# A nanobody against a copper(I)-binding protein

The target is a copper(I)-binding protein from unclassified Candidatus Kentron, or possibly one domain of it: MRTIVISLLLVVWTATGCTMDRSEADITITDPWIREAPPGANALAGYMLLRNRSDTDINLVNAEGPDFDTIMFHETITRSGMATMVHLEQIRIPGQKQIAFQPGGMHLMLMQPKRNLTVGDESTIILTFAGGKEVIAEFKVRKSSSNHTTISGDSNTNSKHH

The starting binder is a nanobody of 119 residues: QVQLAETGGGLVQPGGARTLSCAASESILSLDSIGWYRQAPGKPRELVAEISRDGKIKYGDSLKGRFTISRDNAANTVNLQMNNLAPEDTALYYCNAAVVSGSIIILYWGQGTQVTVSS

Predicted starting complex, target first:
Amino acid sequence: MRTIVISLLLVVWTATGCTMDRSEADITITDPWIREAPPGANALAGYMLLRNRSDTDINLVNAEGPDFDTIMFHETITRSGMATMVHLEQIRIPGQKQIAFQPGGMHLMLMQPKRNLTVGDESTIILTFAGGKEVIAEFKVRKSSSNHTTISGDSNTNSKHH
Amino acid sequence: QVQLAETGGGLVQPGGARTLSCAASESILSLDSIGWYRQAPGKPRELVAEISRDGKIKYGDSLKGRFTISRDNAANTVNLQMNNLAPEDTALYYCNAAVVSGSIIILYWGQGTQVTVSS
């Protein structure tokens, strides 16, 4: 609840000048997105690549957003051919390492959406780390295709390009 | 990586004034914004004042012109002058900095300094 008020007040519009010296981020998020769900779904899944650029461990301890009642961390684990979801209280990211939230693995469980979220919509998510640091990111809603990581929808014809 | 340290809190009589100061571990000109938030017990954290890199200032809606934020680039501090303090201003006051990195905003918080306005 507390961080939701902060996100409304932190729509900071900074004009960037040429050649300004800027602080480097010690946490980065790549490709934050939400998998579209059928209308009326009780929960959606959120994904990202979270990188710790500092030399010390960080612990992700909470996630909130104005579009959801509750956000939890879950991991899909396969044991003896059965997939189960396990709740995670926190997620440790060691110094200079990254962790992926991706279909079939770790994800944000975005509970009780307060509005319909459709492809092209964005949703603000606030991530809180131990020690109080917060990261605010816009998660983009994408198709719920059978190709869980692909934007093109092709899973068998991938090319390993860089 | 940005560390913020608040000073200047304490006990104040109603109608009194107080200046809070925040020192940053990095140049305040390297931050996209720096400012003050407060949180009274049982209430959400709310904006008091912030100053963006370009010098634009924003105040919280409830402060009625009693508070003034200023930036001292040479001392690398941001200060909050609070005037005509009332019991409703009793709160933990936090220094806050924002860094925009691509499409995300990273918020750094100090530990907070308590301001108590006693009756």

The site comprises a target loop around Arg22 and Ser23 and two strand segments, Ile27 to Ile29 and Gly132 to Glu138. The nanobody's CDR3 runs alongside the second segment, hydrogen-bonding backbone to backbone with target Glu134 and Ile136, while CDR1 and CDR2 meet the loop. Numbering is sequential along each chain and follows no antibody scheme.

All structures and outcomes here are computed, and none has been checked by experiment. Each mutant is built from and compared with the working design, the best one so far, and its mutations are kept only if it scores higher.

## S30Y and Y108G

Binder Ser30 touches target Arg22 and hydrogen-bonds to Ser23, while binder Tyr108 hydrogen-bonds to target Asp26 and rests against Lys133. With tyrosine at 30 and glycine at 108, the mutant scores far below the working design. It cannot be placed reliably on the target. Crowding at the loop or loss of the Tyr108 ring could each be responsible.

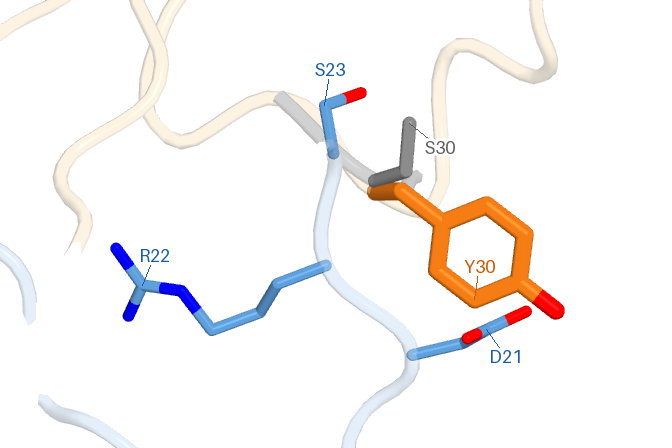
S30Y, laid onto the earlier pose, with the old side chain gray, the new one orange, and target Asp21, Arg22 and Ser23 blue. The close-ups each come from a single predicted structure, whose polar contacts are dashed; the text follows the consensus of the predictions, so the two can differ.

## S33R and E50L

Binder Ser33, which only grazes target Val12, becomes arginine, and Glu50, which has no consistent contact, becomes leucine. The pair is expected to reduce affinity greatly. No dependable binding mode emerges, a result the old contacts do not explain.

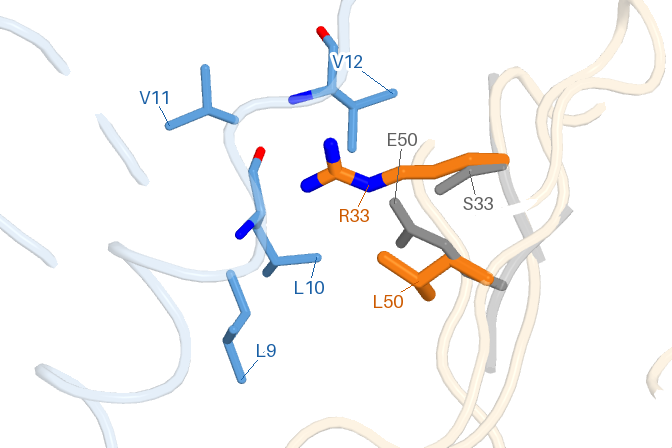
S33R and E50L, laid onto the earlier pose, with target Leu9 to Val12.

## L107A

Alanine replaces binder Leu107, which pairs with the backbone of target Glu134 and lies against Ile136. This mutant is predicted to bind much worse, and its placement is uncertain. Alanine can make the same backbone bond, so the likely loss is the leucine side chain's nonpolar contact with target Ile136.

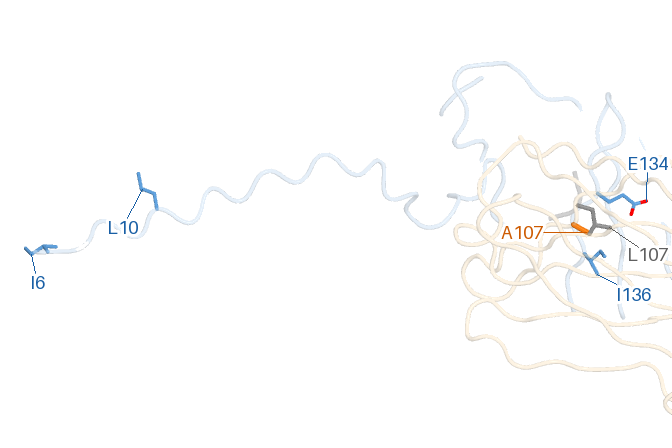
L107A with target Glu134 and Ile136.

## S33T and L107K

Binder Ser33, at the fringe of target Val12, becomes threonine, and Leu107, beside target Glu134 and Ile136, becomes lysine. The score is essentially unchanged, and the working design stands. Thr33 makes no lasting contact, but Lys107 keeps both of leucine's, probably because its methylene chain can substitute for a nonpolar residue. The binder shifts, and its Gln1 trades target Asp26 for a hydrogen bond to Lys133.

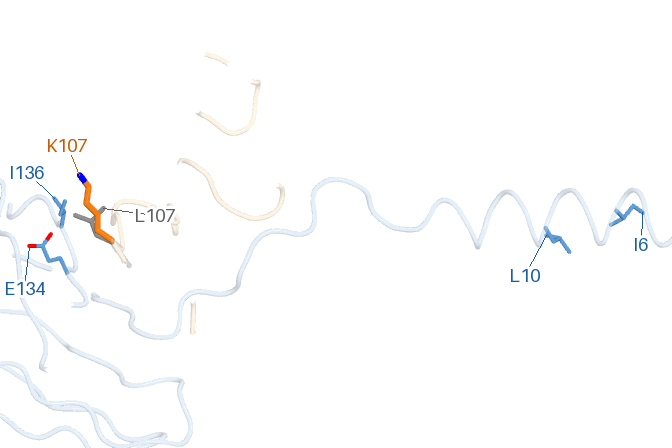
L107K with target Glu134 and Ile136.

## L29S and L107I

Serine replaces binder Leu29, which skims target Asp21, and isoleucine replaces Leu107 against target Ile136. The mutant is far inferior by the score and has no well-defined position on the target. Isoleucine's β-branch may fit poorly, or Leu29 may support the shape of CDR1. The two effects cannot be separated.

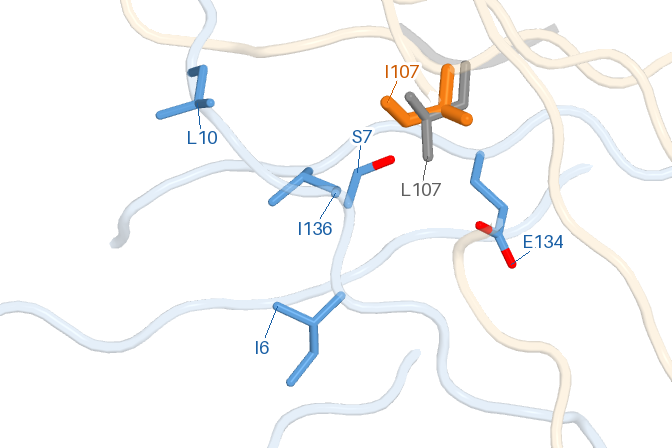
L107I with target Glu134 and Ile136.

## V99S

Binder Val99, which sits against target Ser23, becomes serine. A large drop in affinity is expected, and the complex is no longer modelled with confidence. A small polar side chain probably cannot supply the packing that valine gives at the base of CDR3.

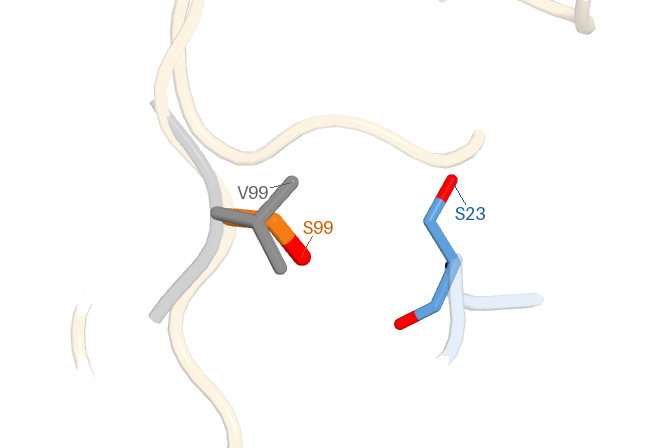
V99S, laid onto the earlier pose, with target Ser23.

## S52T and L107Y

Binder Ser52, without a regular target partner, becomes threonine, while Leu107, next to target Glu134 and Ile136, becomes tyrosine. The mutant scores below the working design, and its contacts cannot be assigned reliably. The ring may be too bulky for a place that accepts leucine or lysine, although Thr52 could also contribute.

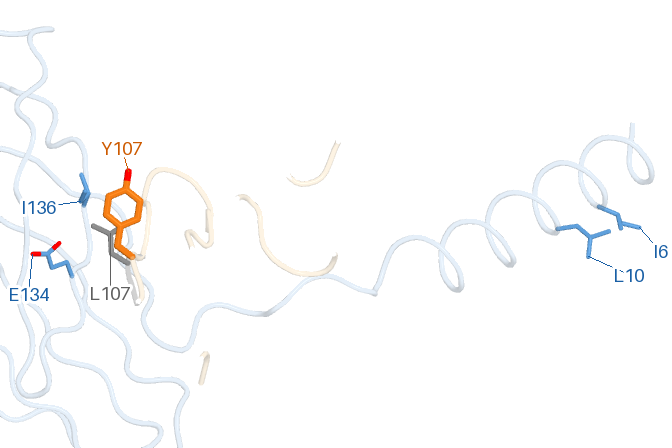
L107Y with target Glu134 and Ile136.

## D54E and I105V

Glutamate replaces binder Asp54, which brushes target Ala15, and valine replaces Ile105, whose backbone pairs with target Ile136. Predicted binding stays about level, so neither mutation is kept. The pose shifts and Glu54 finds no stable partner, but Val105 retains the backbone bond, which plausibly depends little on the missing methyl group.

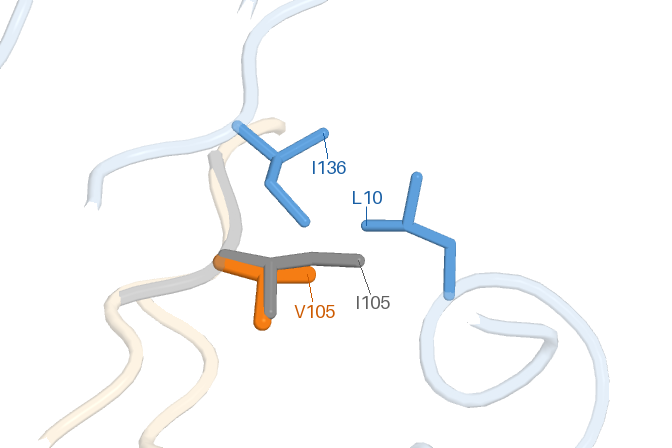
I105V with target Leu10 and Ile136.

## S103R and I106V

Binder Ser103, only lightly touching target Ile136 to Glu138, becomes arginine. Binder Ile106, set among target Ala25, Ile27, Lys133 and Val135, becomes valine. Together they are expected to enhance affinity, and both enter the working design.

Arg103 forms a salt bridge with target Glu122, and Val106 keeps all its neighbours except Ile27. Binder Val99 gains packing with target Ala25, and Tyr108 with target Asp26, though Gln1 loses a hydrogen bond. The charge pair, closer seating around the smaller valine, or both may explain the gain.

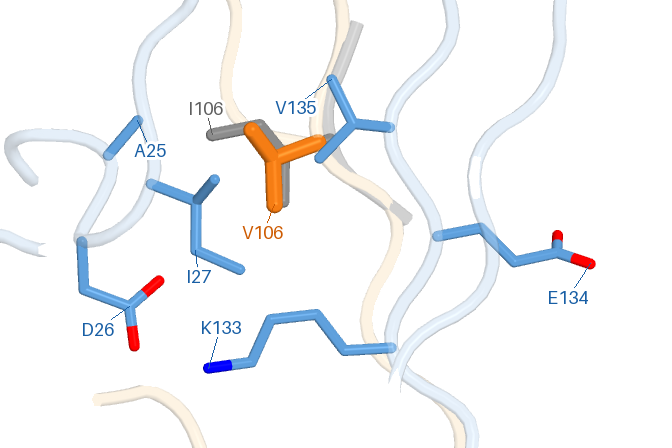
I106V with target Ala25, Ile27, Lys133 and Val135.

## E26D and I104Y

Aspartate replaces binder Glu26, a hydrogen-bond partner of target Ser23. Tyrosine replaces binder Ile104, which lies across target Thr28, Ile29, Val135 and Ala137. The mutant is superior by the score and becomes the working design.

Binder Asp26 keeps the bond to Ser23. Tyr104 preserves the packing and adds hydrogen bonds to the backbone of target Ile27 and Ile29. A ring tipped with a hydroxyl seems suited to a nonpolar patch bordered by backbone groups, but either mutation could account for the improvement.

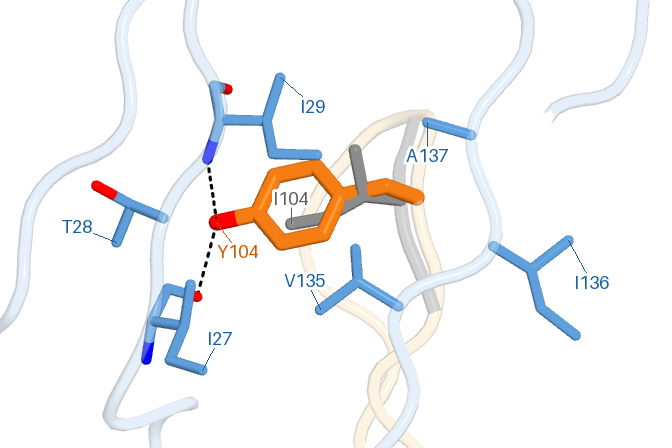
I104Y with target Ile27 to Ile29 and Val135 to Ala137.

## D32N and Y104W

Binder Asp32, salt-bridged to target Arg22, becomes asparagine, and Tyr104, bonded to target Ile27 and Ile29, becomes tryptophan. The mutant is predicted to bind far worse. Neutral Asn32 hardly reaches Arg22. Trp104 keeps target Ile29 and Ala137 but exchanges Ile27, Thr28 and Val135 for Pro32 and Glu138. Both the lost charge pair and the displaced ring are plausible costs.

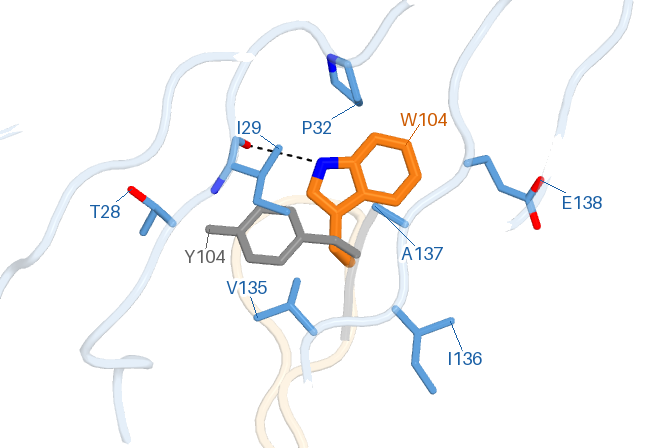
Y104W with target Ile29, Pro32, Ala137 and Glu138.

## R103S and V106I

Binder Arg103, paired with target Glu122, returns to serine, and Val106, against target Ala25, Lys133 and Val135, returns to isoleucine. The double reversion is expected to reduce affinity. The salt bridge disappears, and while Ile106 regains target Ile27, binder Val99 loses target Ser23 and Ala25. Either loss could underlie the decline.

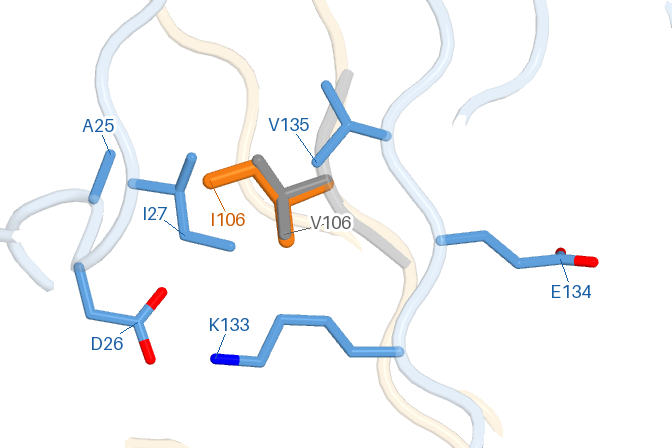
V106I, with the old binder laid onto the new pose, beside target Ala25 to Ile27 and Lys133 to Val135.

## V106S and Y108N

Serine replaces binder Val106, which contacts target Ala25, Lys133 and Val135, and asparagine replaces Tyr108, which engages target Asp26 and Lys133. This mutant scores far below the working design and yields no trustworthy pose. The smaller polar residues probably remove too much packing surface around target Lys133.

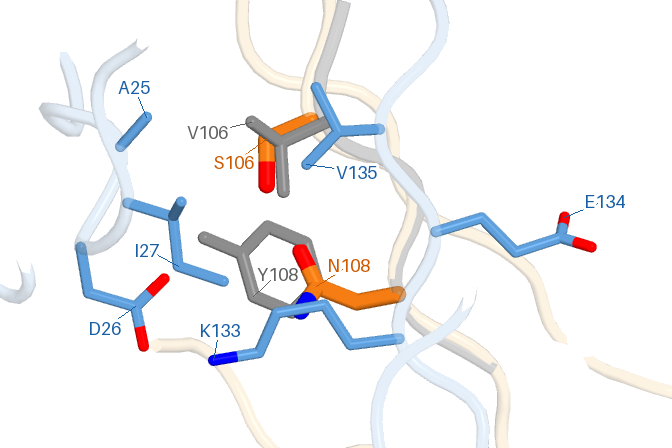
V106S and Y108N, laid onto the earlier pose, with target Ala25, Asp26, Lys133 and Val135.

## L31T and R53N

Binder Leu31, in marginal contact with target Ser23, becomes threonine. Binder Arg53, which lies against target Arg22 despite their like charges, becomes asparagine. By the score, the mutant is inferior.

Thr31 has no persistent contact, and Asn53 only grazes Arg22. Binder Asp26 and Ser30 lose their hydrogen bonds to target Ser23, while binder Trp109 gains a backbone bond with target Gly132. A looser hold on the loop apparently outweighs any relief of repulsion.

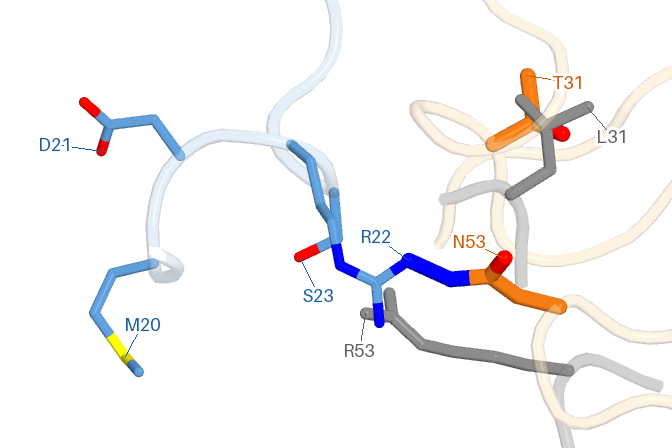
R53N and L31T with target Met20 to Ser23.

## S30N and Y108F

Asparagine replaces binder Ser30, hydrogen-bonded to target Ser23, and phenylalanine replaces Tyr108, which meets target Asp26 and Lys133. The changes are expected to reduce affinity sharply. Asn30 touches target Asp21 and Arg22 but keeps only the backbone bond to Ser23. Phe108 retains target Lys133 and loses Asp26. Each mutation removes a hydroxyl and a hydrogen bond, suggesting that at least one of these is important.

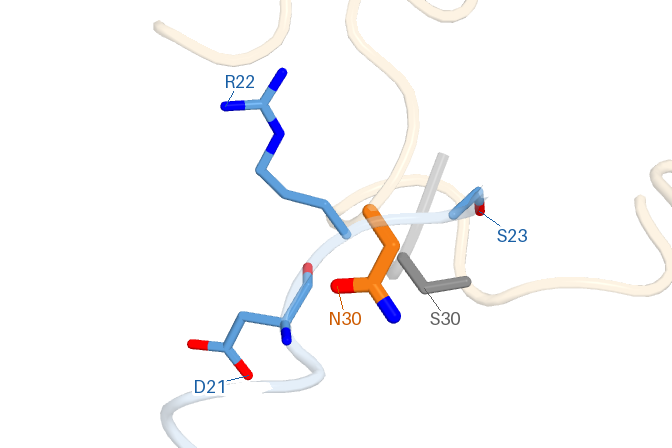
S30N with target Asp21, Arg22 and Ser23.

## I28V

Binder Ile28, a CDR1 residue with no sustained target contact, is shortened to valine. The mutant is predicted to bind better, and Val28 joins the working design. Valine makes no regular contact either, and binder Tyr104 loses its hydrogen bond to target Ile29. The contacts do not explain the gain, though an effect on the shape of CDR1 is possible.

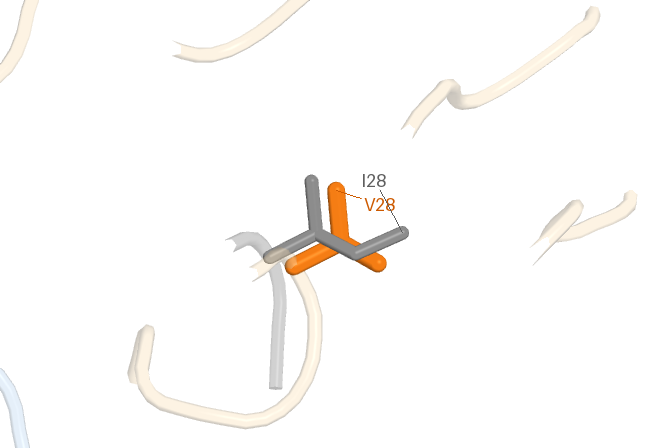
I28V, with no target residue close enough to be drawn.

## D26E

Binder Asp26, hydrogen-bonded to target Ser23, returns to glutamate. The mutant scores below the working design. Glu26 still makes the bond, but binder Val99 loses a contact with target Glu24. This single mutation isolates a preference for aspartate, whose shorter reach may hold the target loop closer.

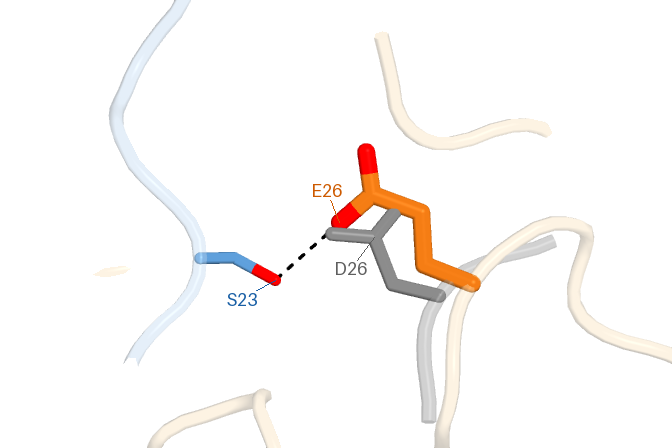
D26E with target Ser23.

## V106I

Binder Val106, now touching target Ala25 and Lys133, becomes isoleucine with no accompanying mutation. Predicted binding is far worse. Ile106 adds contacts with target Ile27 and Val135, but the binder shifts: its Val99 loses target Glu24 and Ala25, and its Tyr108 loses a bond to the backbone of target Asp26. The extra methyl group seems to act as a wedge, gaining local contact at its neighbours' expense.

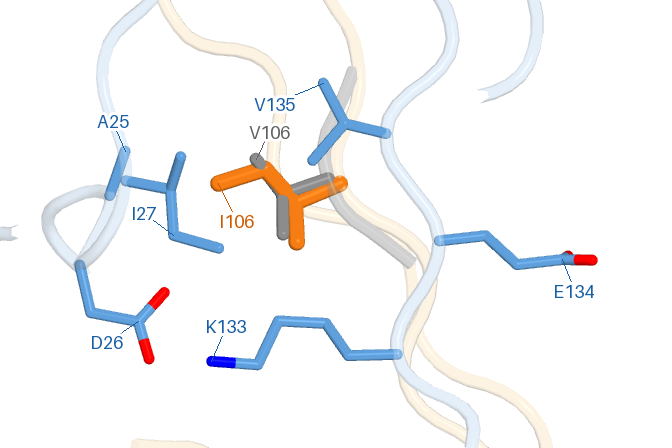
V106I with target Ala25, Asp26, Ile27, Lys133 and Val135.

## The design with E26D, I28V, S103R, I104Y and I106V

The best design overall is the one reached with I28V: QVQLAETGGGLVQPGGARTLSCAASDSVLSLDSIGWYRQAPGKPRELVAEISRDGKIKYGDSLKGRFTISRDNAANTVNLQMNNLAPEDTALYYCNAAVVSGRYIVLYWGQGTQVTVSS

It scores far above the starting nanobody, and its interface is predicted with confidence.

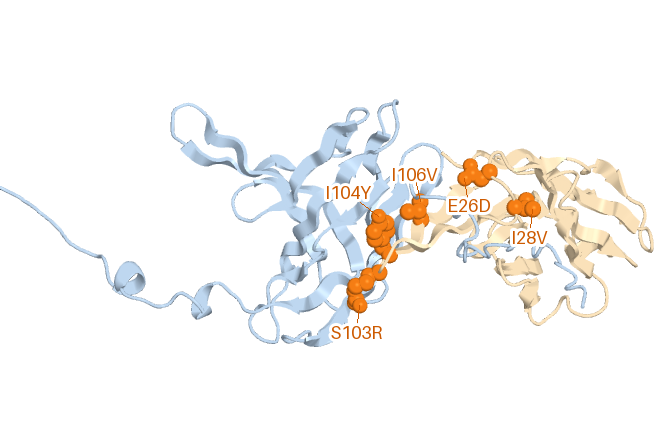
The whole final complex, with the target pale blue, the binder pale orange, and side chains that differ from the start as orange spheres.

## What the predictions favor

The predictions favor a CDR3 whose positions 105 and 107 pair with the backbone of target Ile136 and Glu134. Position 105 accepts isoleucine or valine. Position 107 appears to need a flexible chain long enough to cover target Ile136, such as leucine or lysine. Valine is preferred to serine at 99 and to isoleucine at 106. The best design also sets Arg103 against target Glu122, Tyr104 across the two strands, and Tyr108 against target Asp26 and Lys133, although none of these three is tested alone.

At the target loop, the favored binder has Asp26 and Ser30 hydrogen-bonding to target Ser23, with Asp32 and Arg53 beside target Arg22. Of these four, only the short acid at 26 is supported by a single mutation. Valine at 28 helps without direct contact.

The changes to avoid are alanine at 107, serine at 99 and extra length at 26 or 106. Paired mutations also argue against isoleucine or tyrosine at 107, tryptophan at 104, serine at 106, and removing the hydroxyls at 30 and 108 or the charges at 32 and 53.